Student: The target is glucose-6-phosphate isomerase from Bacteria candidate phyla, possibly just one domain of it.

Target sequence: MLLKSTRTLSEMSPVLLDKNVSGSSPVYWVFSNVSKKWENMTVISPRSFGEEFPKTFGHYHTSSNSIERYKLLCGQGILLMQKRKFVDDDWSPENIERICFVELMPGDEIEISVEWGHSWSNIGTEPLITLDDWKDGHPPQDYSQIEKLGGMGYFLVNRNENATFIPNKNYKNLPTPEWLSASEFHN

Starting minibinder sequence: MIISDEDKEKFKKFIEKILKKILEDYESTSDEEDKEDLLDLYSMFIKIKKKIGGYLKEFIDLIKD

The two are predicted to dock like this:
């Protein structure tokens, strides 16, 4: 087991709703080599920065035909997923085919194919701890497309003690989000 | 479910393994900001260790995998 990486608040700035927000840092930590079944454990702070929930940076994977598995271990999380729109094996990051907010509770699992970009949000008051692994090897992560667009298609915010979302203006065509449980989500 | 004394001990040992890795990184860095960040992470796992029955099932399943 190894503490592989840390994301500070300043490192998150490119993907935040308010890029100059002040607040607690670090936002999250990643451990690697966690168990035989689970490669990574991500720990997301419950401490907010402005109205936006604490979150991971967001990324795509660059290889095809791989299945990523997540298990929620601790806390309350929403997984924001956005499906790339391919036209003749090409895609434009600002064009999204489908967006899902998937609510997960401790013990819930989800499988995601590589066409989905994804980001976890901690909507609770405790650390959000997730496990992840790949069925068929570990595809490279690509943060660059999410960074260029200033985040995922939506920012998840706490307003009047309710989770709500704000569209990211850098996306040209955002579908209406679907709210799902882990069991309702299908690739 | 009645959680066995063996399963409680496996949970504590797993959390202690995480805490040990955090302390190793704490001792190996000279950056005071990194040290503060690692103490914050350490305190989160201390709280989890104290919540026997809250998250124990999910952590036990992880250990058995």
């Amino acid at each position: 087991m190894l503490l592989k990486s840390t994301r500070t608040l300043s490192e998150m700035s490119p993907v935040l709703l308010d890029k100059n927000v002040s607040g607690s840092s670090p936002v999250y930590w990643v451990f690697s080599n966690v168990s035989k079944k689970w490669e990574n454990m991500t720990v997301i702070s419950p401490r907010s920065f402005g109205e936006e929930f604490p979150k991971t940076f967001g990324h795509y994977h660059t290889s095809s035909n791989s299945i990523e598995r997540y298990k929620l271990l601790c806390g309350q999380g929403i997984l924001l997923m956005q499906k790339r729109k391919f036209v003749d094996d090409d895609w434009s990051p600002e064009n999204i085919e489908r967006i899902c907010f998937v609510e997960l509770m401790p013990g819930d699992e989800i499988e995601i194919s590589v066409e989905w970009g994804h980001s976890w949000s901690n909507i609770g008051t405790e650390p959000l701890i997730t496990l992840d692994d790949w069925k068929d090897g570990h595809p490279p992560q690509d943060y660059s497309q999410i960074e260029k667009l200033g985040g995922m298609g939506y920012f998840l915010v706490n307003r009047n003690e309710n989770a709500t979302f704000i569209p990211n203006k850098n996306y040209k065509n955002l579908p209406t989000p679907e709210w799902l449980s882990a069991s309702e989500f299908h690739n | 479910m009645i959680i066995s004394d063996e399963d409680k001990e496996k949970f504590k040992k797993f959390i202690e393994k995480i805490l040990k890795k955090i302390l190793e990184d704490y001792e190996s860095t000279s950056d005071e900001e990194d040290k503060e960040d690692l103490l914050d992470l350490y305190s989160m796992f201390i709280k989890i260790k104290k919540k026997i029955g809250g998250y124990l099932k999910e952590f036990i399943d992880l250990i058995k995998d």

Tutor: Every structure and outcome here is predicted, and none comes from a binding measurement.

Student: What does L41P/L62F do to the binder?

Tutor: Computed binding goes down sharply, and the variant has no reliable pose. Leu41, in helix 2, originally rests against the target's Trp29, Phe31 and Val43; Leu62, in helix 3, meets its Val34, Trp38 and Leu131. Proline may disrupt the helix and phenylalanine may crowd its site, but their effects cannot be separated.

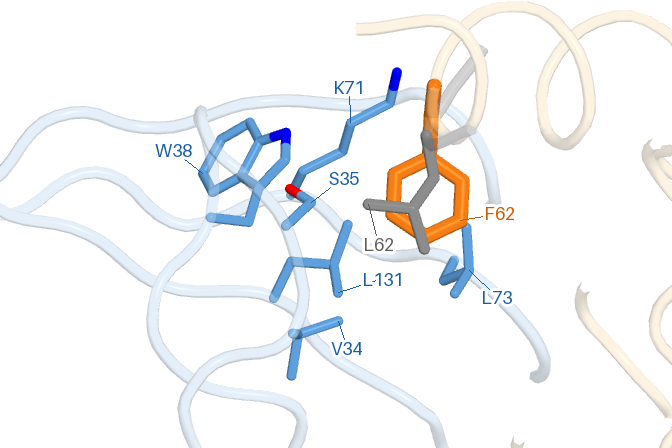
L62F overlaid on the earlier pose near target Val34, Trp38 and Leu131, with the old side chain gray, the new one orange and target residues blue. Dashes in these pictures mark polar contacts in a single prediction; the text counts only contacts that most of the models share.

Student: How about M44K/F45L?

Tutor: It is far inferior by the score, with no dependable placement. In the starting helix 2, Met44 touches target Trp29, Ser45 and Pro127, while Phe45 covers target Phe31, Met41, Val43 and Ile129. Lysine could bring a charge into largely nonpolar surroundings, and leucine could leave space unfilled.

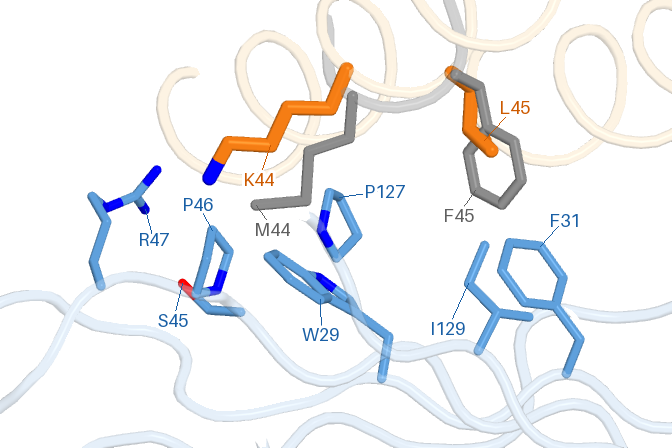
M44K/F45L overlaid on the earlier pose near target Trp29, Phe31, Pro127 and Ile129.

Student: And D37I/E58V?

Tutor: Computed binding goes down, leaving the pose uncertain. Asp37 in helix 2 starts against target Pro26, and Glu58 in helix 3 against target Leu73 and Pro106. Those partners are nonpolar, but added hydrophobicity seems insufficient, perhaps because these branched replacements fit poorly.

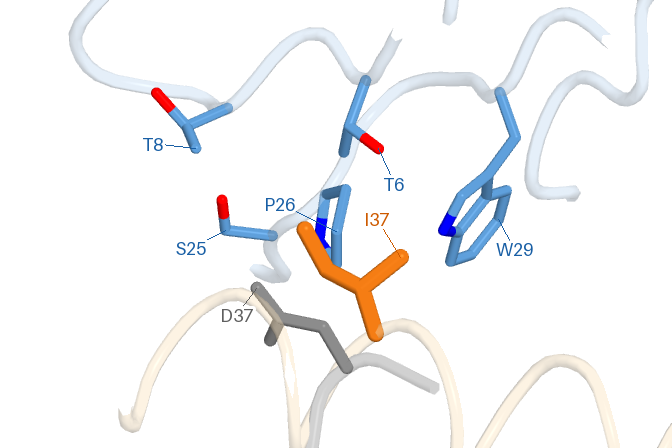
D37I overlaid on the earlier pose near target Pro26 and Trp29.

Student: What happens with I18Y/E58W?

Tutor: This variant is inferior by the score and cannot be placed with confidence. Ile18, in helix 1, normally contacts the target's Met1 and Phe31. Tyrosine may be too bulky there, or tryptophan may fit badly where Glu58 meets target Leu73 and Pro106.

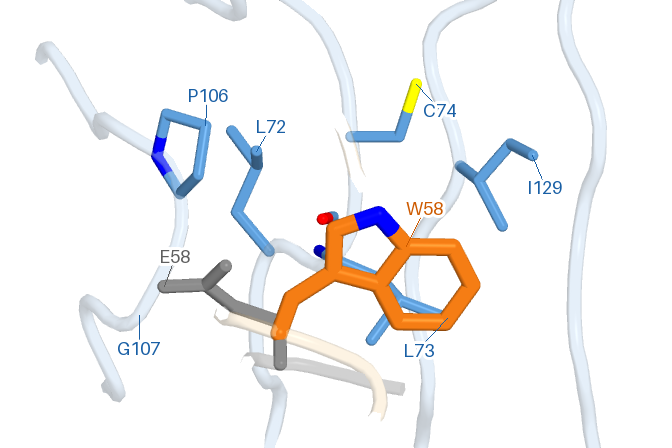
E58W overlaid on the earlier pose near target Leu73, Pro106 and Gly107.

Student: What about D65G, at the binder's C-terminus?

Tutor: Computed binding goes down, with no trustworthy pose. Asp65 lies against target Lys37 in the starting design. Glycine removes the side chain, including a negative charge near that lysine, and adds flexibility, which may loosen this end.

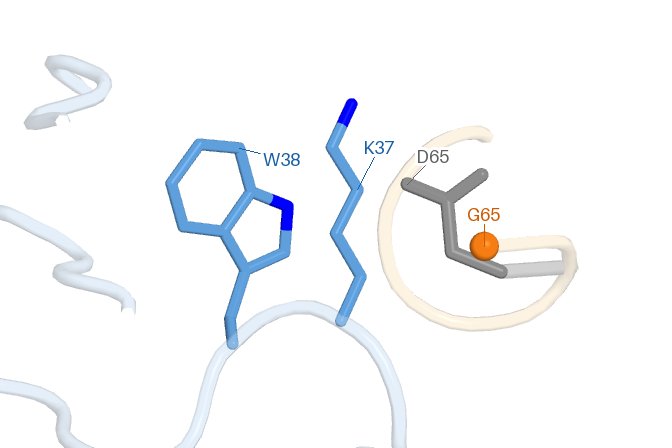
D65G beside target Lys37 and Trp38.

Student: How does D25K/M44L fare?

Tutor: It is much inferior by the score, and its position is unresolved. Asp25 in helix 1 only grazes target Leu3, whereas Met44 lies against target Trp29, Ser45 and Pro127. Branched leucine may not follow methionine's contour, though the charge reversal at 25 could also contribute.

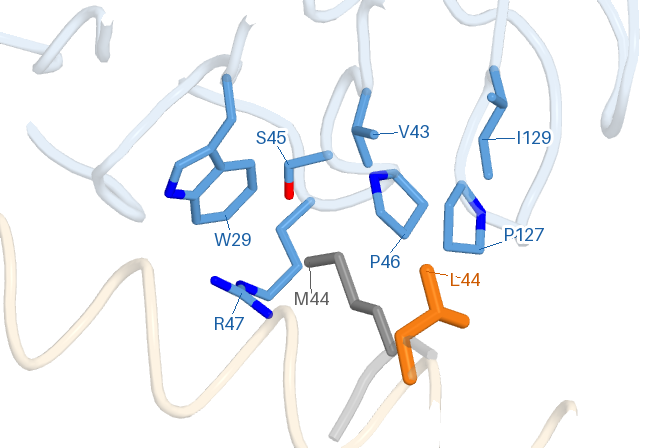
M44L overlaid on the earlier pose near target Trp29, Ser45 and Pro127.

Student: What comes of E58Y/L62I?

Tutor: Computed binding goes up greatly, making this the best design so far. Tyr58 keeps glutamate's partners, target Leu73 and Pro106, and its flat ring may cover them better. Ile62 retains target Val34 and Leu131 but lacks the Trp38 contact in this model. Elsewhere, binder Phe14 gains target Val34, and binder Lys51 loses its salt bridge to target Glu126. Neither mutation can take sole credit, and both carry forward.

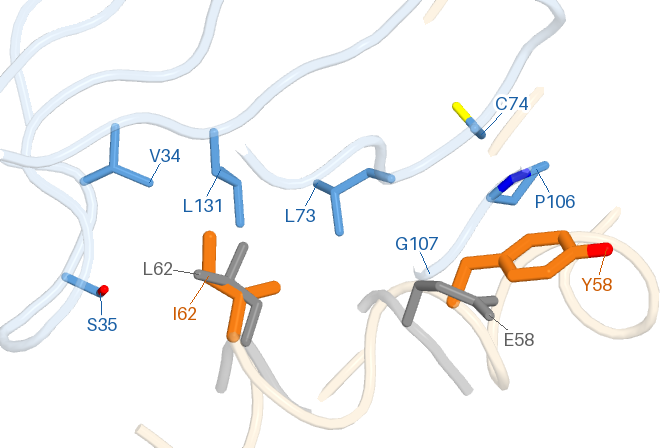
E58Y/L62I among target Val34, Leu73, Pro106 and Leu131.

Student: What does adding D40E do?

Tutor: The variant is superior by the score and becomes the best design so far. Asp40 in helix 2 forms a salt bridge with target Arg47. Glutamate preserves it and also lies against target Trp29, so the extra methylene appears to add packing without sacrificing the charge pair.

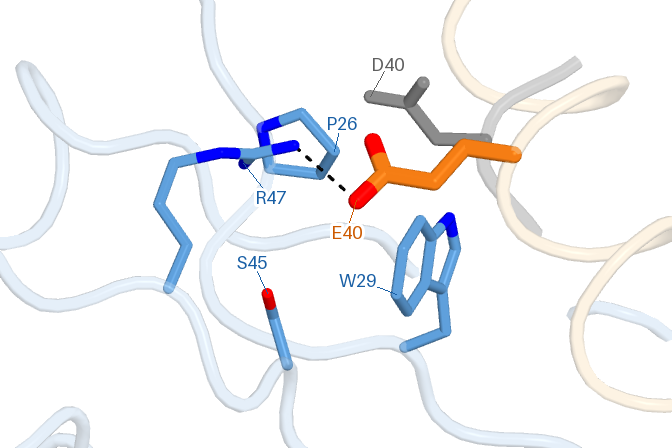
D40E beside target Trp29 and Arg47.

Student: And G54K/K64R on top of that?

Tutor: Computed binding goes up, so both helix 3 mutations join the best design so far. Gly54 has no lasting target contact, but Lys54 forms a salt bridge with target Glu126. Lysine also favors helices more than glycine does. Position 64 makes no persistent contact either way, so Lys54 is the likelier cause, though it is not isolated.

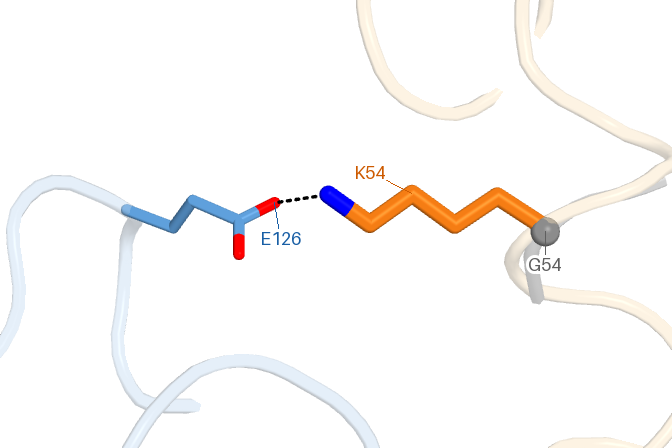
G54K beside target Glu126.

Student: What is the effect of M44F?

Tutor: Computed binding goes down steeply. Phe44 keeps target Trp29 and Pro127 but exchanges Ser45 for Pro46. Binder Glu33 gains packing against target Ser24, while binder Tyr58 loses target Gly107. A rigid ring may shift the binder where flexible methionine adapts to the surface.

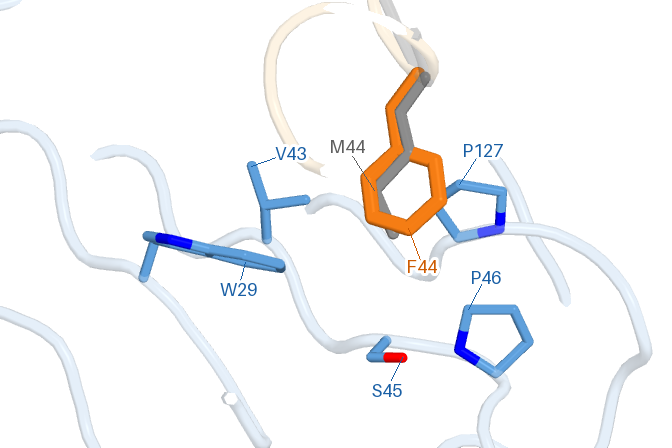
M44F among target Trp29, Ser45, Pro46 and Pro127.

Student: How does L41S compare with the best design so far?

Tutor: By the score, it is far inferior. Leu41 contacts target Leu3, Trp29, Phe31 and Val43, whereas serine merely brushes target Trp29 and Ser45. Binder Ile22, Glu33 and Asp37 also lose contacts, while binder Phe14, Lys21 and Asp34 gain others. Removing this hydrophobic anchor seems to let the interface slip.

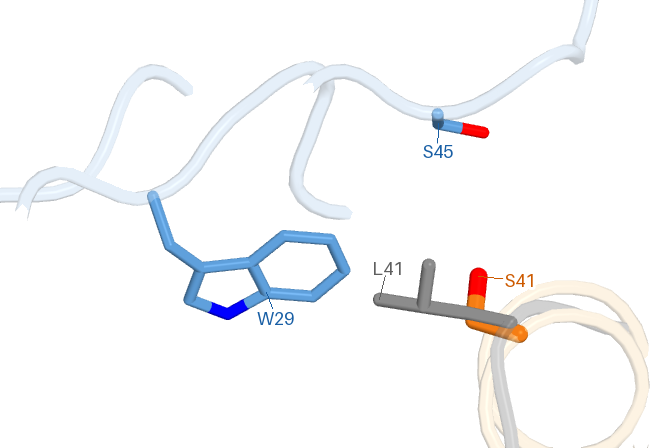
L41S near target Trp29 and Ser45, with the old binder overlaid on the new pose.

Student: What about D61E?

Tutor: Computed binding stays about level, and Asp61 is kept. This helix 3 residue forms a salt bridge with target Lys71 but sits near the like-charged target Glu109. Glutamate adds a bridge to target Arg69 and packing against target Trp38, with Glu109 still close. The contacts do not explain why these additions bring no gain.

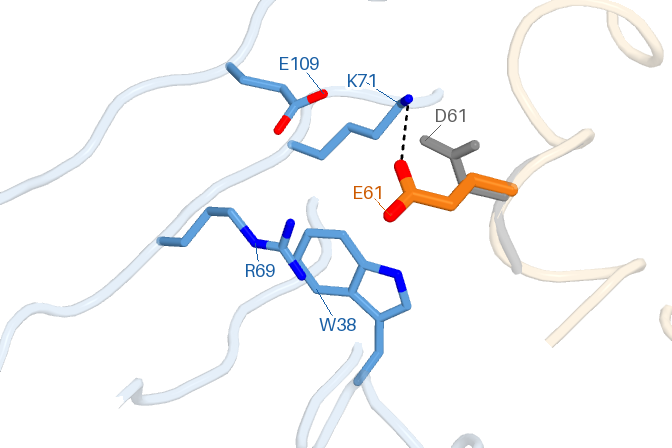
D61E among target Trp38, Arg69, Lys71 and Glu109.

Student: What happens with L38V/Y55I?

Tutor: The pair is inferior by the score. Leu38 in helix 2 only skims target Leu3, while Tyr55 in helix 3 touches target Cys74 and hydrogen-bonds to target Glu126. Neither replacement holds a contact. Binder Lys51 takes over the Glu126 salt bridge from Lys54, and binder Glu33 and Glu40 lose target Ser24 and Trp29, respectively. Losing tyrosine's reach and hydroxyl is a plausible cause, though Val38 may contribute.

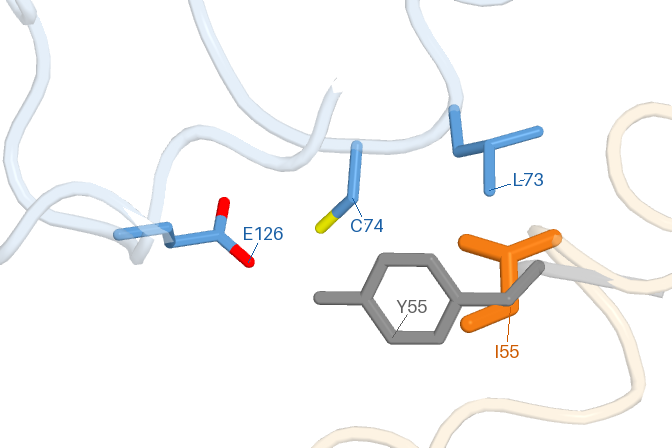
Y55I near target Leu73, Cys74 and Glu126.

Student: And I18V/M44F?

Tutor: Computed binding goes down by a wide margin. The shorter Val18 keeps target Met1 and Phe31 but no longer reaches target Met41. Phe44 holds target Trp29 and Pro127 without Ser45, and binder Tyr58 and Ile62 lose target Gly107 and Trp38, respectively. M44F alone causes a large predicted drop, so valine's share is unclear.

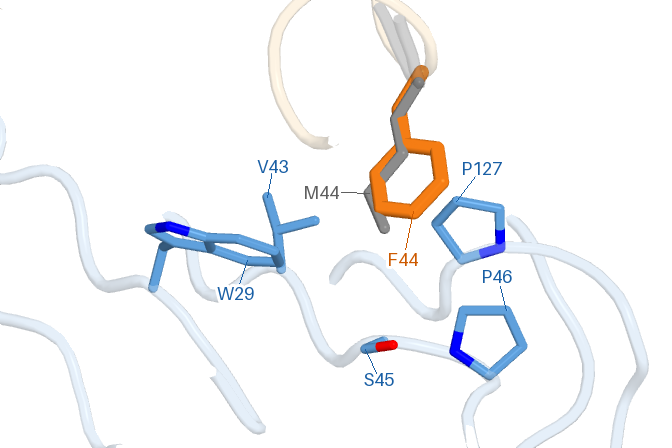
M44F near target Trp29, Ser45 and Pro127.

Student: How does I18R/E33D turn out?

Tutor: It is far inferior by the score, with no credible pose. Ile18 sits among target Met1, Phe31 and Met41, a nonpolar patch probably unsuited to arginine. In helix 2, Glu33 hydrogen-bonds to target Ser24, which the shorter aspartate might not reach. Either mutation could be responsible.

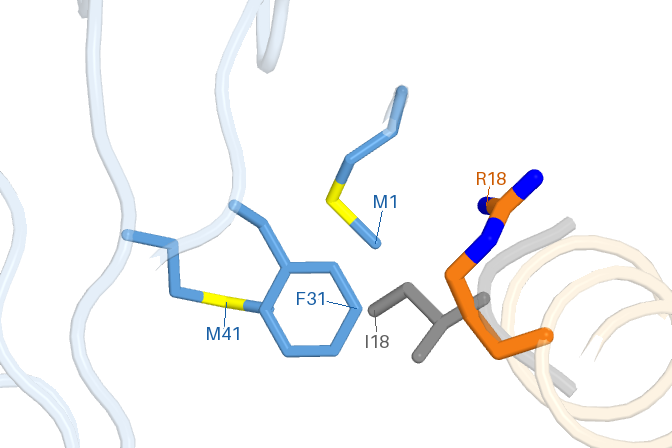
I18R beside target Met1, Phe31 and Met41.

Student: Which design is best overall?

Tutor: The one carrying D40E/G54K/E58Y/L62I/K64R. It is far superior to the start by the score, and its interface is predicted with confidence.

Final sequence: MIISDEDKEKFKKFIEKILKKILEDYESTSDEEDKEDLLELYSMFIKIKKKIGKYLKYFIDIIRD

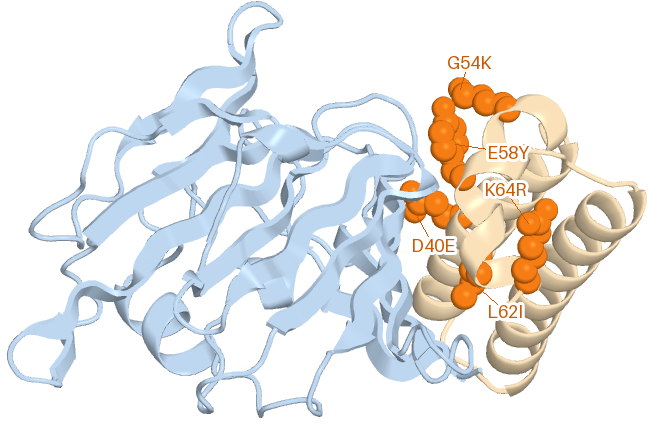
The final complex, with the target pale blue, the binder pale orange and side chains that differ from the start shown as orange spheres.

Student: What does this target want from a binder?

Tutor: The predictions favor a closely fitted hydrophobic center: binder Ile18, Leu41, Met44 and Phe45 across the target's Trp29, Phe31, Met41, Val43, Pro127 and Ile129. Single mutations give the clearest support for a substantial nonpolar side chain at 41 and flexible methionine at 44. In helix 3, they favor Tyr58 over target Leu73 and Pro106 together with Ile62 against target Val34 and Leu131.

Around that center, they favor polar groups with enough reach: binder Glu40 for target Arg47, and probably binder Lys54 and Tyr55 for target Glu126. Binder Asp65 is worth keeping beside target Lys37.

They argue against serine at 41, phenylalanine at 44 and glycine at 65. Paired mutations also suggest avoiding proline in helix 2 and charges in the hydrophobic center. Extra contacts alone, as at position 61, need not raise computed binding.